How does a binder grip a surface where oily and charged side chains sit side by side? On ComFB, a competence protein from Bacillota, the site mixes isoleucines and tyrosines with lysines and acids across helices and loops, so covering the greasy parts risks burying a charge. Every structure and binding verdict here is computed, and none comes from measurement.

The target, possibly a single domain, is: MLMNYMEEIVSRYLDKILKDPEYASICKCNFCKDDIKAMALNNLNPFYITTKRGEVYAEYSSYEIQHQAEIIKEVIKAAEFVSLHPNH

The starting binder, a nanobody, is: EVQLQESGGGLVQAGGSLRLSCAASGRTSGILLMGWFRQAPGKEREFVAEISWIGGITYYADSVKGRFTISRDNAKNTVYLQMNSLKPEDTAVYYCAARLIEGDYFDYWGQGTQVTVSS

Folding the sequences together gives this model.
Amino acid sequence: MLMNYMEEIVSRYLDKILKDPEYASICKCNFCKDDIKAMALNNLNPFYITTKRGEVYAEYSSYEIQHQAEIIKEVIKAAEFVSLHPNH
Amino acid sequence: EVQLQESGGGLVQAGGSLRLSCAASGRTSGILLMGWFRQAPGKEREFVAEISWIGGITYYADSVKGRFTISRDNAKNTVYLQMNSLKPEDTAVYYCAARLIEGDYFDYWGQGTQVTVSS
Repeated sequence: MLMNYMEEIVSRYLDKILKDPEYASICKCNFCKDDIKAMALNNLNPFYITTKRGEVYAEYSSYEIQHQAEIIKEVIKAAEFVSLHPNH
Repeated sequence: EVQLQESGGGLVQAGGSLRLSCAASGRTSGILLMGWFRQAPGKEREFVAEISWIGGITYYADSVKGRFTISRDNAKNTVYLQMNSLKPEDTAVYYCAARLIEGDYFDYWGQGTQVTVSS
């Protein structure tokens, strides 16, 4: 199955970041979450992978580790931008 | 800038536990990640654990996974490393480090604290 692993990483990081008390005032509706994800993903390189028999290869974890700081940074920047430009 | 001060190091027997603390001061609002690194005599400094300042997203080196836990208290600008089931190979100087959101690397380092695990 082909997938963009960056989408999975961004979703996990956003869920954790939005639960932080420092972001209590940021809108957490599904539309705002999707806007944040889209902005973050558009500023990150995709990581397309294929999965066989549900195996998670070590290089996927290594890729996430190598790029963790940049992913967190782009998710934070997107969350702050969307909070200043709400659709509601 | 950011200043980092480690504490909590010492001598402990194998199987024991220690908790390290790292207090951050100065301009802490721009911190992206806090991390712990260690260096044994004659070896290269190695990554141990890191935590994001916002969201508490953690990562651990394989050698410490399941034994060490990194945590944060942002109200105190402090990061902790709980080290359990210590082994002689964990003996090293442990360094706290910080990476800013606008930085490319862990640019800020503490002076280090010695951890010695006796067999």

Numbering runs sequentially along each chain, with no antibody scheme. All swaps are in the binder, and each design is compared with the running best, initially this starting sequence.

Is R99Y a predicted upgrade? In CDR3, R99 rests against target A69 and forms a salt bridge with target E70.

Result: Yes, an upgrade, and the new running best. Y99 keeps A69 but gives up the bridge. Binder F47 gains target I65, and binder L33 and I57 gain target Q68, while some contact with target I17 and I72 goes. The ring may let the whole face settle more favorably.

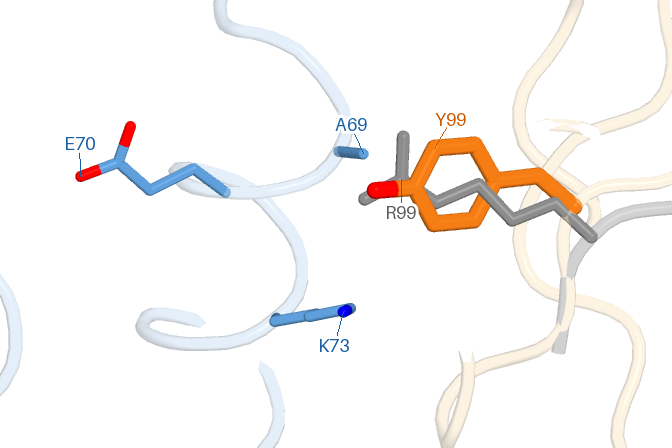
R99Y near target A69, E70 and K73, with the old side chain gray, the new one orange and target residues blue. Throughout, dashed lines are the polar contacts of just the one model drawn; the text goes by what most predictions agree on, which may be fewer bonds.

Is binding modelled as tighter or looser after Y59H? In CDR2, Y59 lies against target Y13, E64, I65 and Q68, hydrogen-bonding to the first two.

Result: Looser, so Y59 stays. Histidine keeps both bonds and adds one to Q68, but packing against E64 goes, as do backbone bonds from binder I57 and I101. The smaller ring probably fills this spot less well.

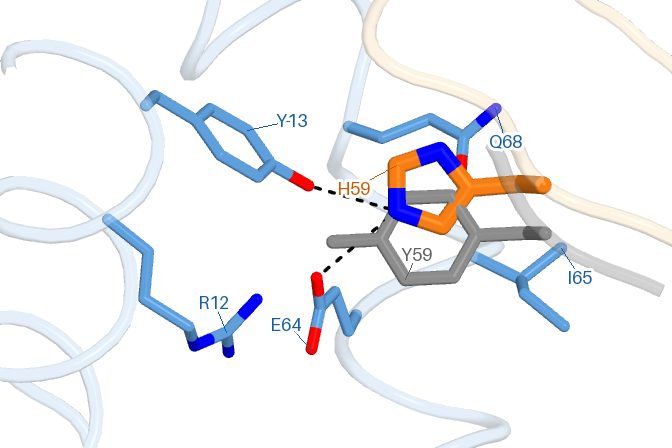
Y59H among target Y13, E64, I65 and Q68.

Does S52G+W53Q make a better predicted binder? In CDR2, S52 grazes target Q68 and I72, and W53 grazes target D20.

Result: No, a worse one, and both swaps are dropped. The new residues remain peripheral. Despite some gains nearby, binder L32 loses target I72 and binder I54 loses target D20. Glycine may loosen the loop, though the swaps cannot be separated.

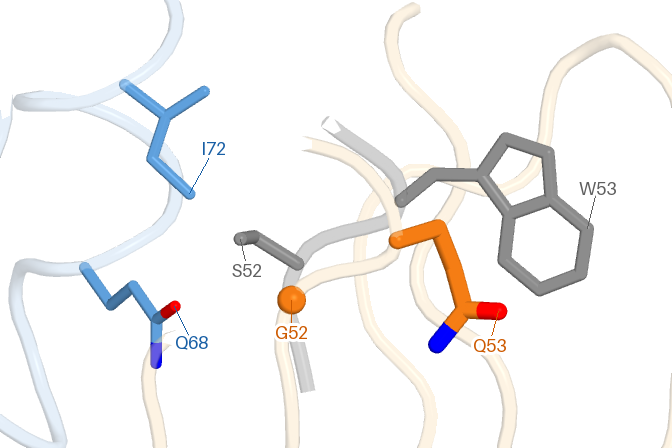
S52G+W53Q beside target Q68 and I72.

Is W53R+I54P expected to harm or help the complex? W53 only brushes target D20, while I54 leans on target I17, D20, E22 and Y23.

Result: Help, and the pair joins the running best. R53 forms a salt bridge with E22, P54 nestles against target Y23, I72 and I76, and binder I57 regains target I72. The pair plausibly sorts the chemistry, with positive charge facing an acid and a compact, rigid ring facing oily residues.

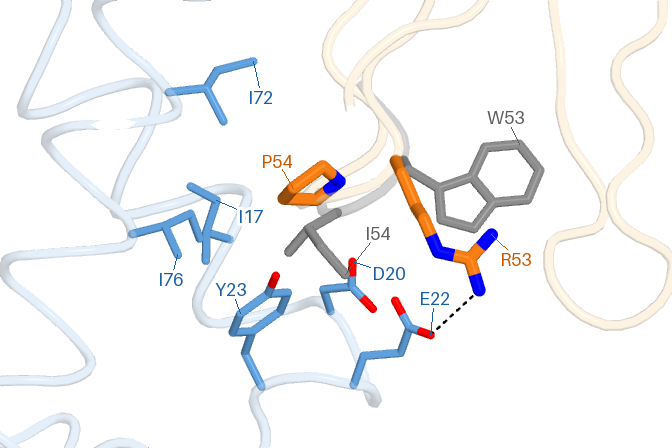
W53R+I54P near target D20, E22, Y23, I72 and I76.

Is the interaction likely to be reinforced by R53L+I101N? R53 pairs with target E22, while I101 in CDR3 touches target K73 and bonds to it through the backbone.

Result: No, likely left as is, and the running best stands. L53 loses the bridge, and N101 keeps only the backbone bond. Unless the swaps offset each other, neither old side chain seems essential.

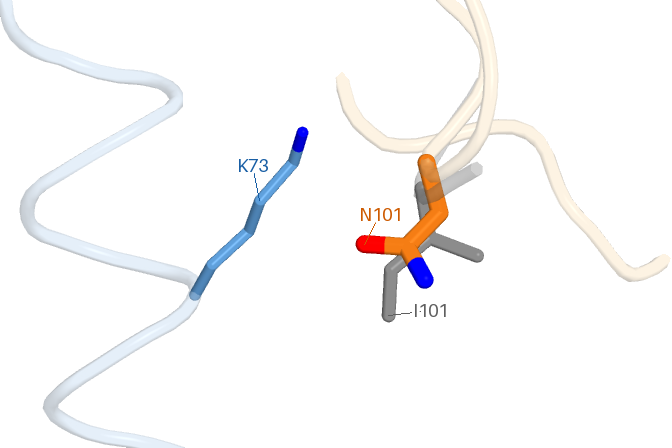
I101N beside target K73.

Is the S52R+Y59F version predicted to outdo the running best? S52 skims target Q68 and I72, and Y59 holds its hydrogen bonds to target Y13 and E64.

Result: No, it is a far poorer binder and is discarded. No reliable bound arrangement emerges. Arginine may be too long here, and phenylalanine lacks tyrosine's hydroxyl; either could matter.

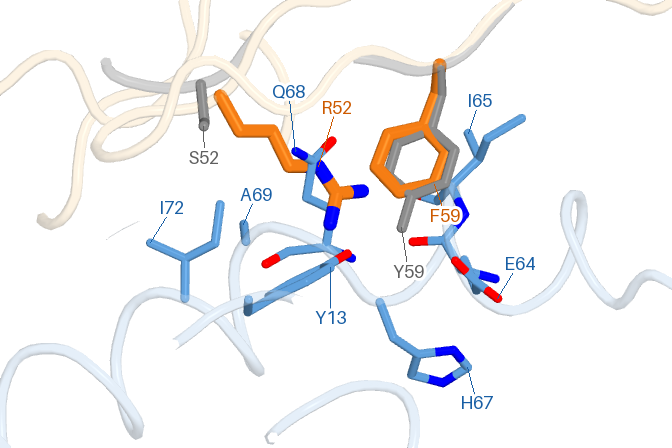
S52R+Y59F laid onto the earlier design's pose, near target Y13, E64, Q68 and I72.

Is Y59H a computed upgrade now that R53 and P54 are present? Y59 still spans target Y13, E64, I65 and Q68.

Result: No, a downgrade, so tyrosine remains. H59 touches the same residues but trades the Y13 hydrogen bond for one to Q68. That bond survived in the earlier histidine design, so overall fit is the likelier common cause.

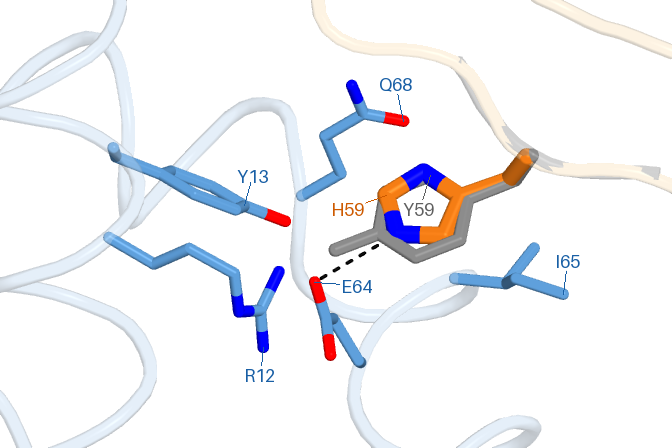
Y59H with target Y13, E64, I65 and Q68.

Should we expect tighter or looser binding after P54Y? P54 sits against target Y23, I72 and I76.

Result: Much looser, and proline is kept. The model cannot place this binder with confidence. Tyrosine probably overfills the hollow, and it also removes proline's restraint on the loop.

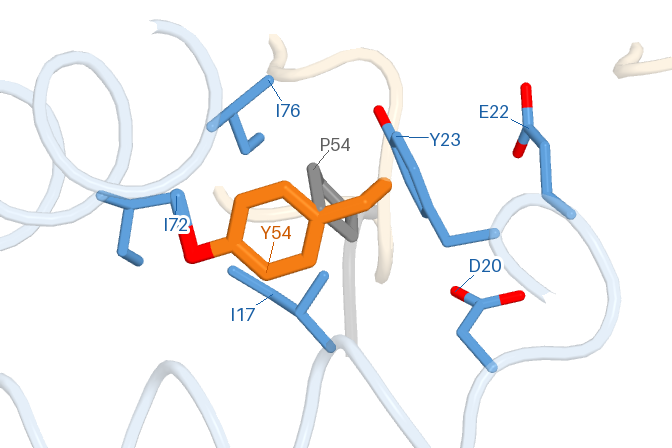
P54Y near target I17, Y23, I72 and I76.

Does I57L+Y59R improve the modelled binder? In CDR2, I57 contacts target Y13, K16 and I72, with a backbone bond to target Q68. Y59 bonds to target Y13 and E64.

Result: No, it makes a much worse one, which is set aside. L57 keeps the packing but loses the backbone bond, and R59 touches only target I65. A flexible charged chain seems a poor substitute for a flat ring, though leucine may share the blame.

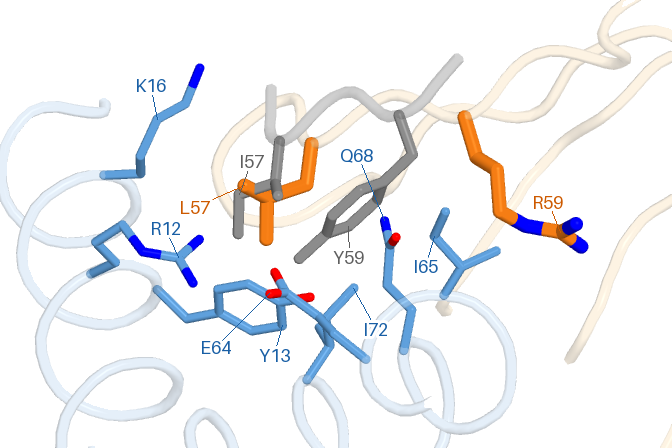
I57L+Y59R near target Y13, K16, E64, I65 and Q68.

Is M34I+E50T harmful or helpful to the predicted complex? M34 in CDR1 has no steady target contact, and E50 in CDR2 just brushes target I65 and Q68.

Result: Helpful, and both swaps are carried forward. T50 hydrogen-bonds to Q68, although binder I57 loses its bond there and binder L33 leaves target A69. A short, neutral side chain may be easier to bury than an acid. I34 has no steady contact either, but could act through the fold.

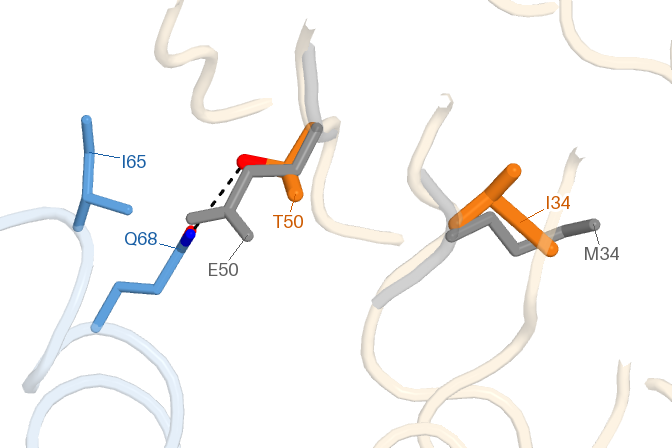
M34I+E50T with target I65 and Q68.

Is L32W+L33F likely to strengthen the interaction? In CDR1, L32 covers target A69, I72 and K73, and L33 meets target Q68.

Result: No, it is likely badly undermined, and the leucines stay. No trustworthy complex is found. Two aromatic rings may be too bulky against this helix.

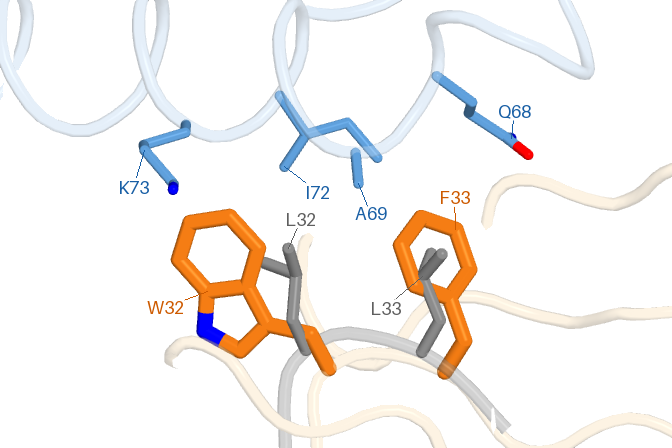
L32W+L33F facing target Q68, A69, I72 and K73.

Is the R53H version expected to bind better than the running best? R53 makes the salt bridge with target E22.

Result: No, it is a poorer binder, so arginine stays. H53 makes a hydrogen bond to E22 instead. Weaker charge pairing may contribute, but the leucine design lost the bridge without a net cost, so the contacts do not fully explain this.

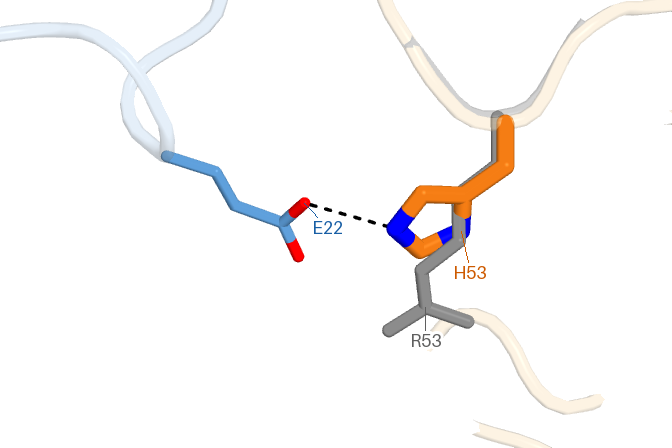
R53H beside target E22.

Does the model rate L33F alone an upgrade? L33 rests on target Q68.

Result: No, a steep downgrade, and it is not kept. F33 reaches target Q68, A69 and I72, but binder L32 loses I72, binder F47 loses target I65, and binder T50 loses its bond to Q68. The ring seems to gain contact by displacing its neighbors.

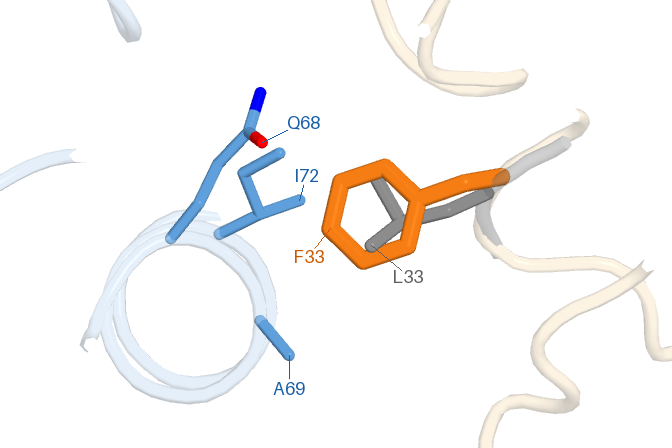
L33F against target Q68, A69 and I72.

Is predicted binding tighter or looser after L33R+Y59I? L33 touches target Q68, and Y59 bonds to target Y13 and E64.

Result: Far looser, leaving the running best unchanged. R33 hydrogen-bonds to Q68, but I59 loses Y13 and both of tyrosine's bonds, and binder R53 parts from target E22. Extra length at 33 and lost reach at 59 could both contribute.

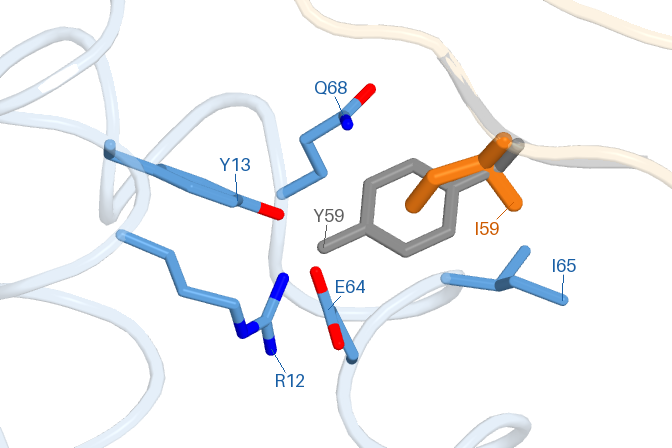
Y59I near target Y13, E64, I65 and Q68.

Does L32Q+Y59V yield a better computed binder? L32 lies across target A69, I72 and K73, and Y59 across target Y13, E64, I65 and Q68.

Result: No, a far worse one, and neither swap is kept. Q32 retains only A69, while V59 loses Y13 and makes no hydrogen bonds. Salt bridges to target D20 and E22 also vanish. Reduced oily cover and shorter reach may together unseat the binder.

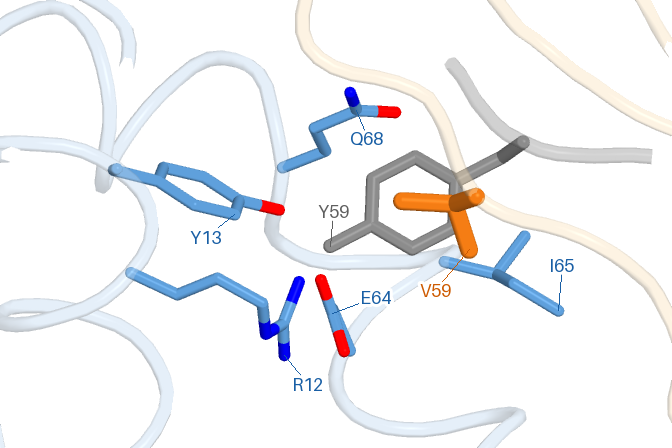
Y59V near target Y13, E64, I65 and Q68.

Is P54V+L100G modelled as harmful or helpful? P54 now touches target I17, Y23, I72 and I76, while L100 in CDR3 grazes target K73.

Result: Very harmful, so both are dropped. V54 contacts target I17, D20 and Y23, abandoning I72 and I76, and G100 remains marginal. Both swaps could make their loops floppier, and neither is tested alone.

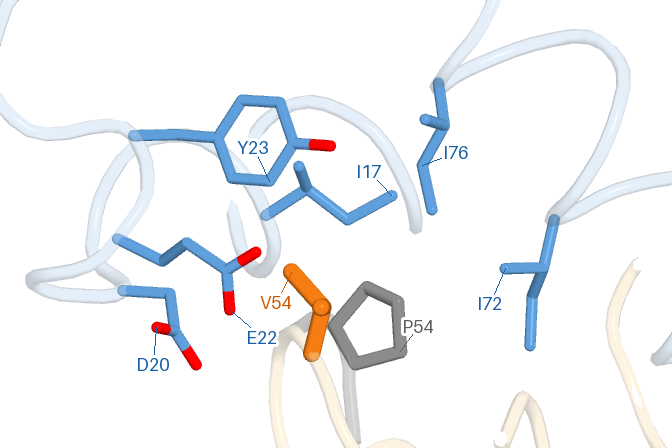
P54V near target I17, D20, Y23, I72 and I76.

The overall best carries M34I+E50T+W53R+I54P+R99Y and is predicted to bind far better than the start, with a confidently modelled interface.

Its sequence is: EVQLQESGGGLVQAGGSLRLSCAASGRTSGILLIGWFRQAPGKEREFVATISRPGGITYYADSVKGRFTISRDNAKNTVYLQMNSLKPEDTAVYYCAAYLIEGDYFDYWGQGTQVTVSS

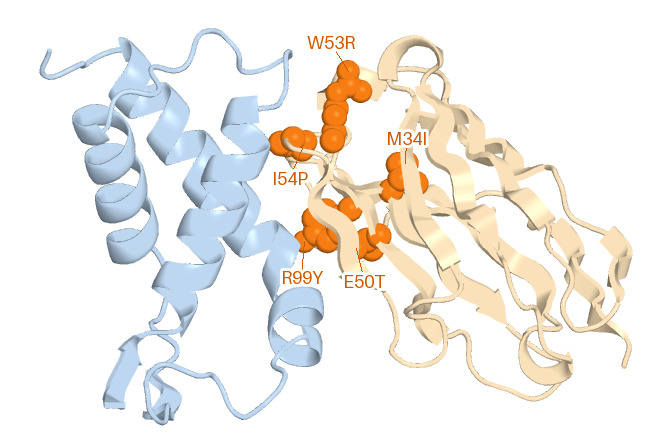
The whole final complex, with the target pale blue, the binder pale orange and side chains that differ from the start as orange spheres.

What does this target want from a binder? The predictions favor snug, modestly sized oily side chains over its helices: binder L32 across target A69, I72 and K73, L33 against target Q68, I57 against target Y13, K16 and I72, and compact P54 among target I17, Y23, I72 and I76. They favor tyrosine at binder position 59, combining a broad ring with hydrogen bonds to target Y13 and E64, and tyrosine over arginine at 99.

Around that core, the favored design puts small, polar T50 beside target Q68 and framework F47 against target I65. Binder R53, R72 and K65 pair with target E22, D20 and E59 respectively, though the first bridge may be dispensable. Backbone bonds tie binder G55 to target D20, and binder I101 and G103 to target K73.

The predictions argue against aromatic bulk at binder positions 33 and 54, against histidine at 53, and against replacing Y59. Paired swaps also suggest caution with arginine at 33 or 52, tryptophan or glutamine at 32, and glycine in the loops. An added contact is a poor bargain when it costs the neighbors theirs.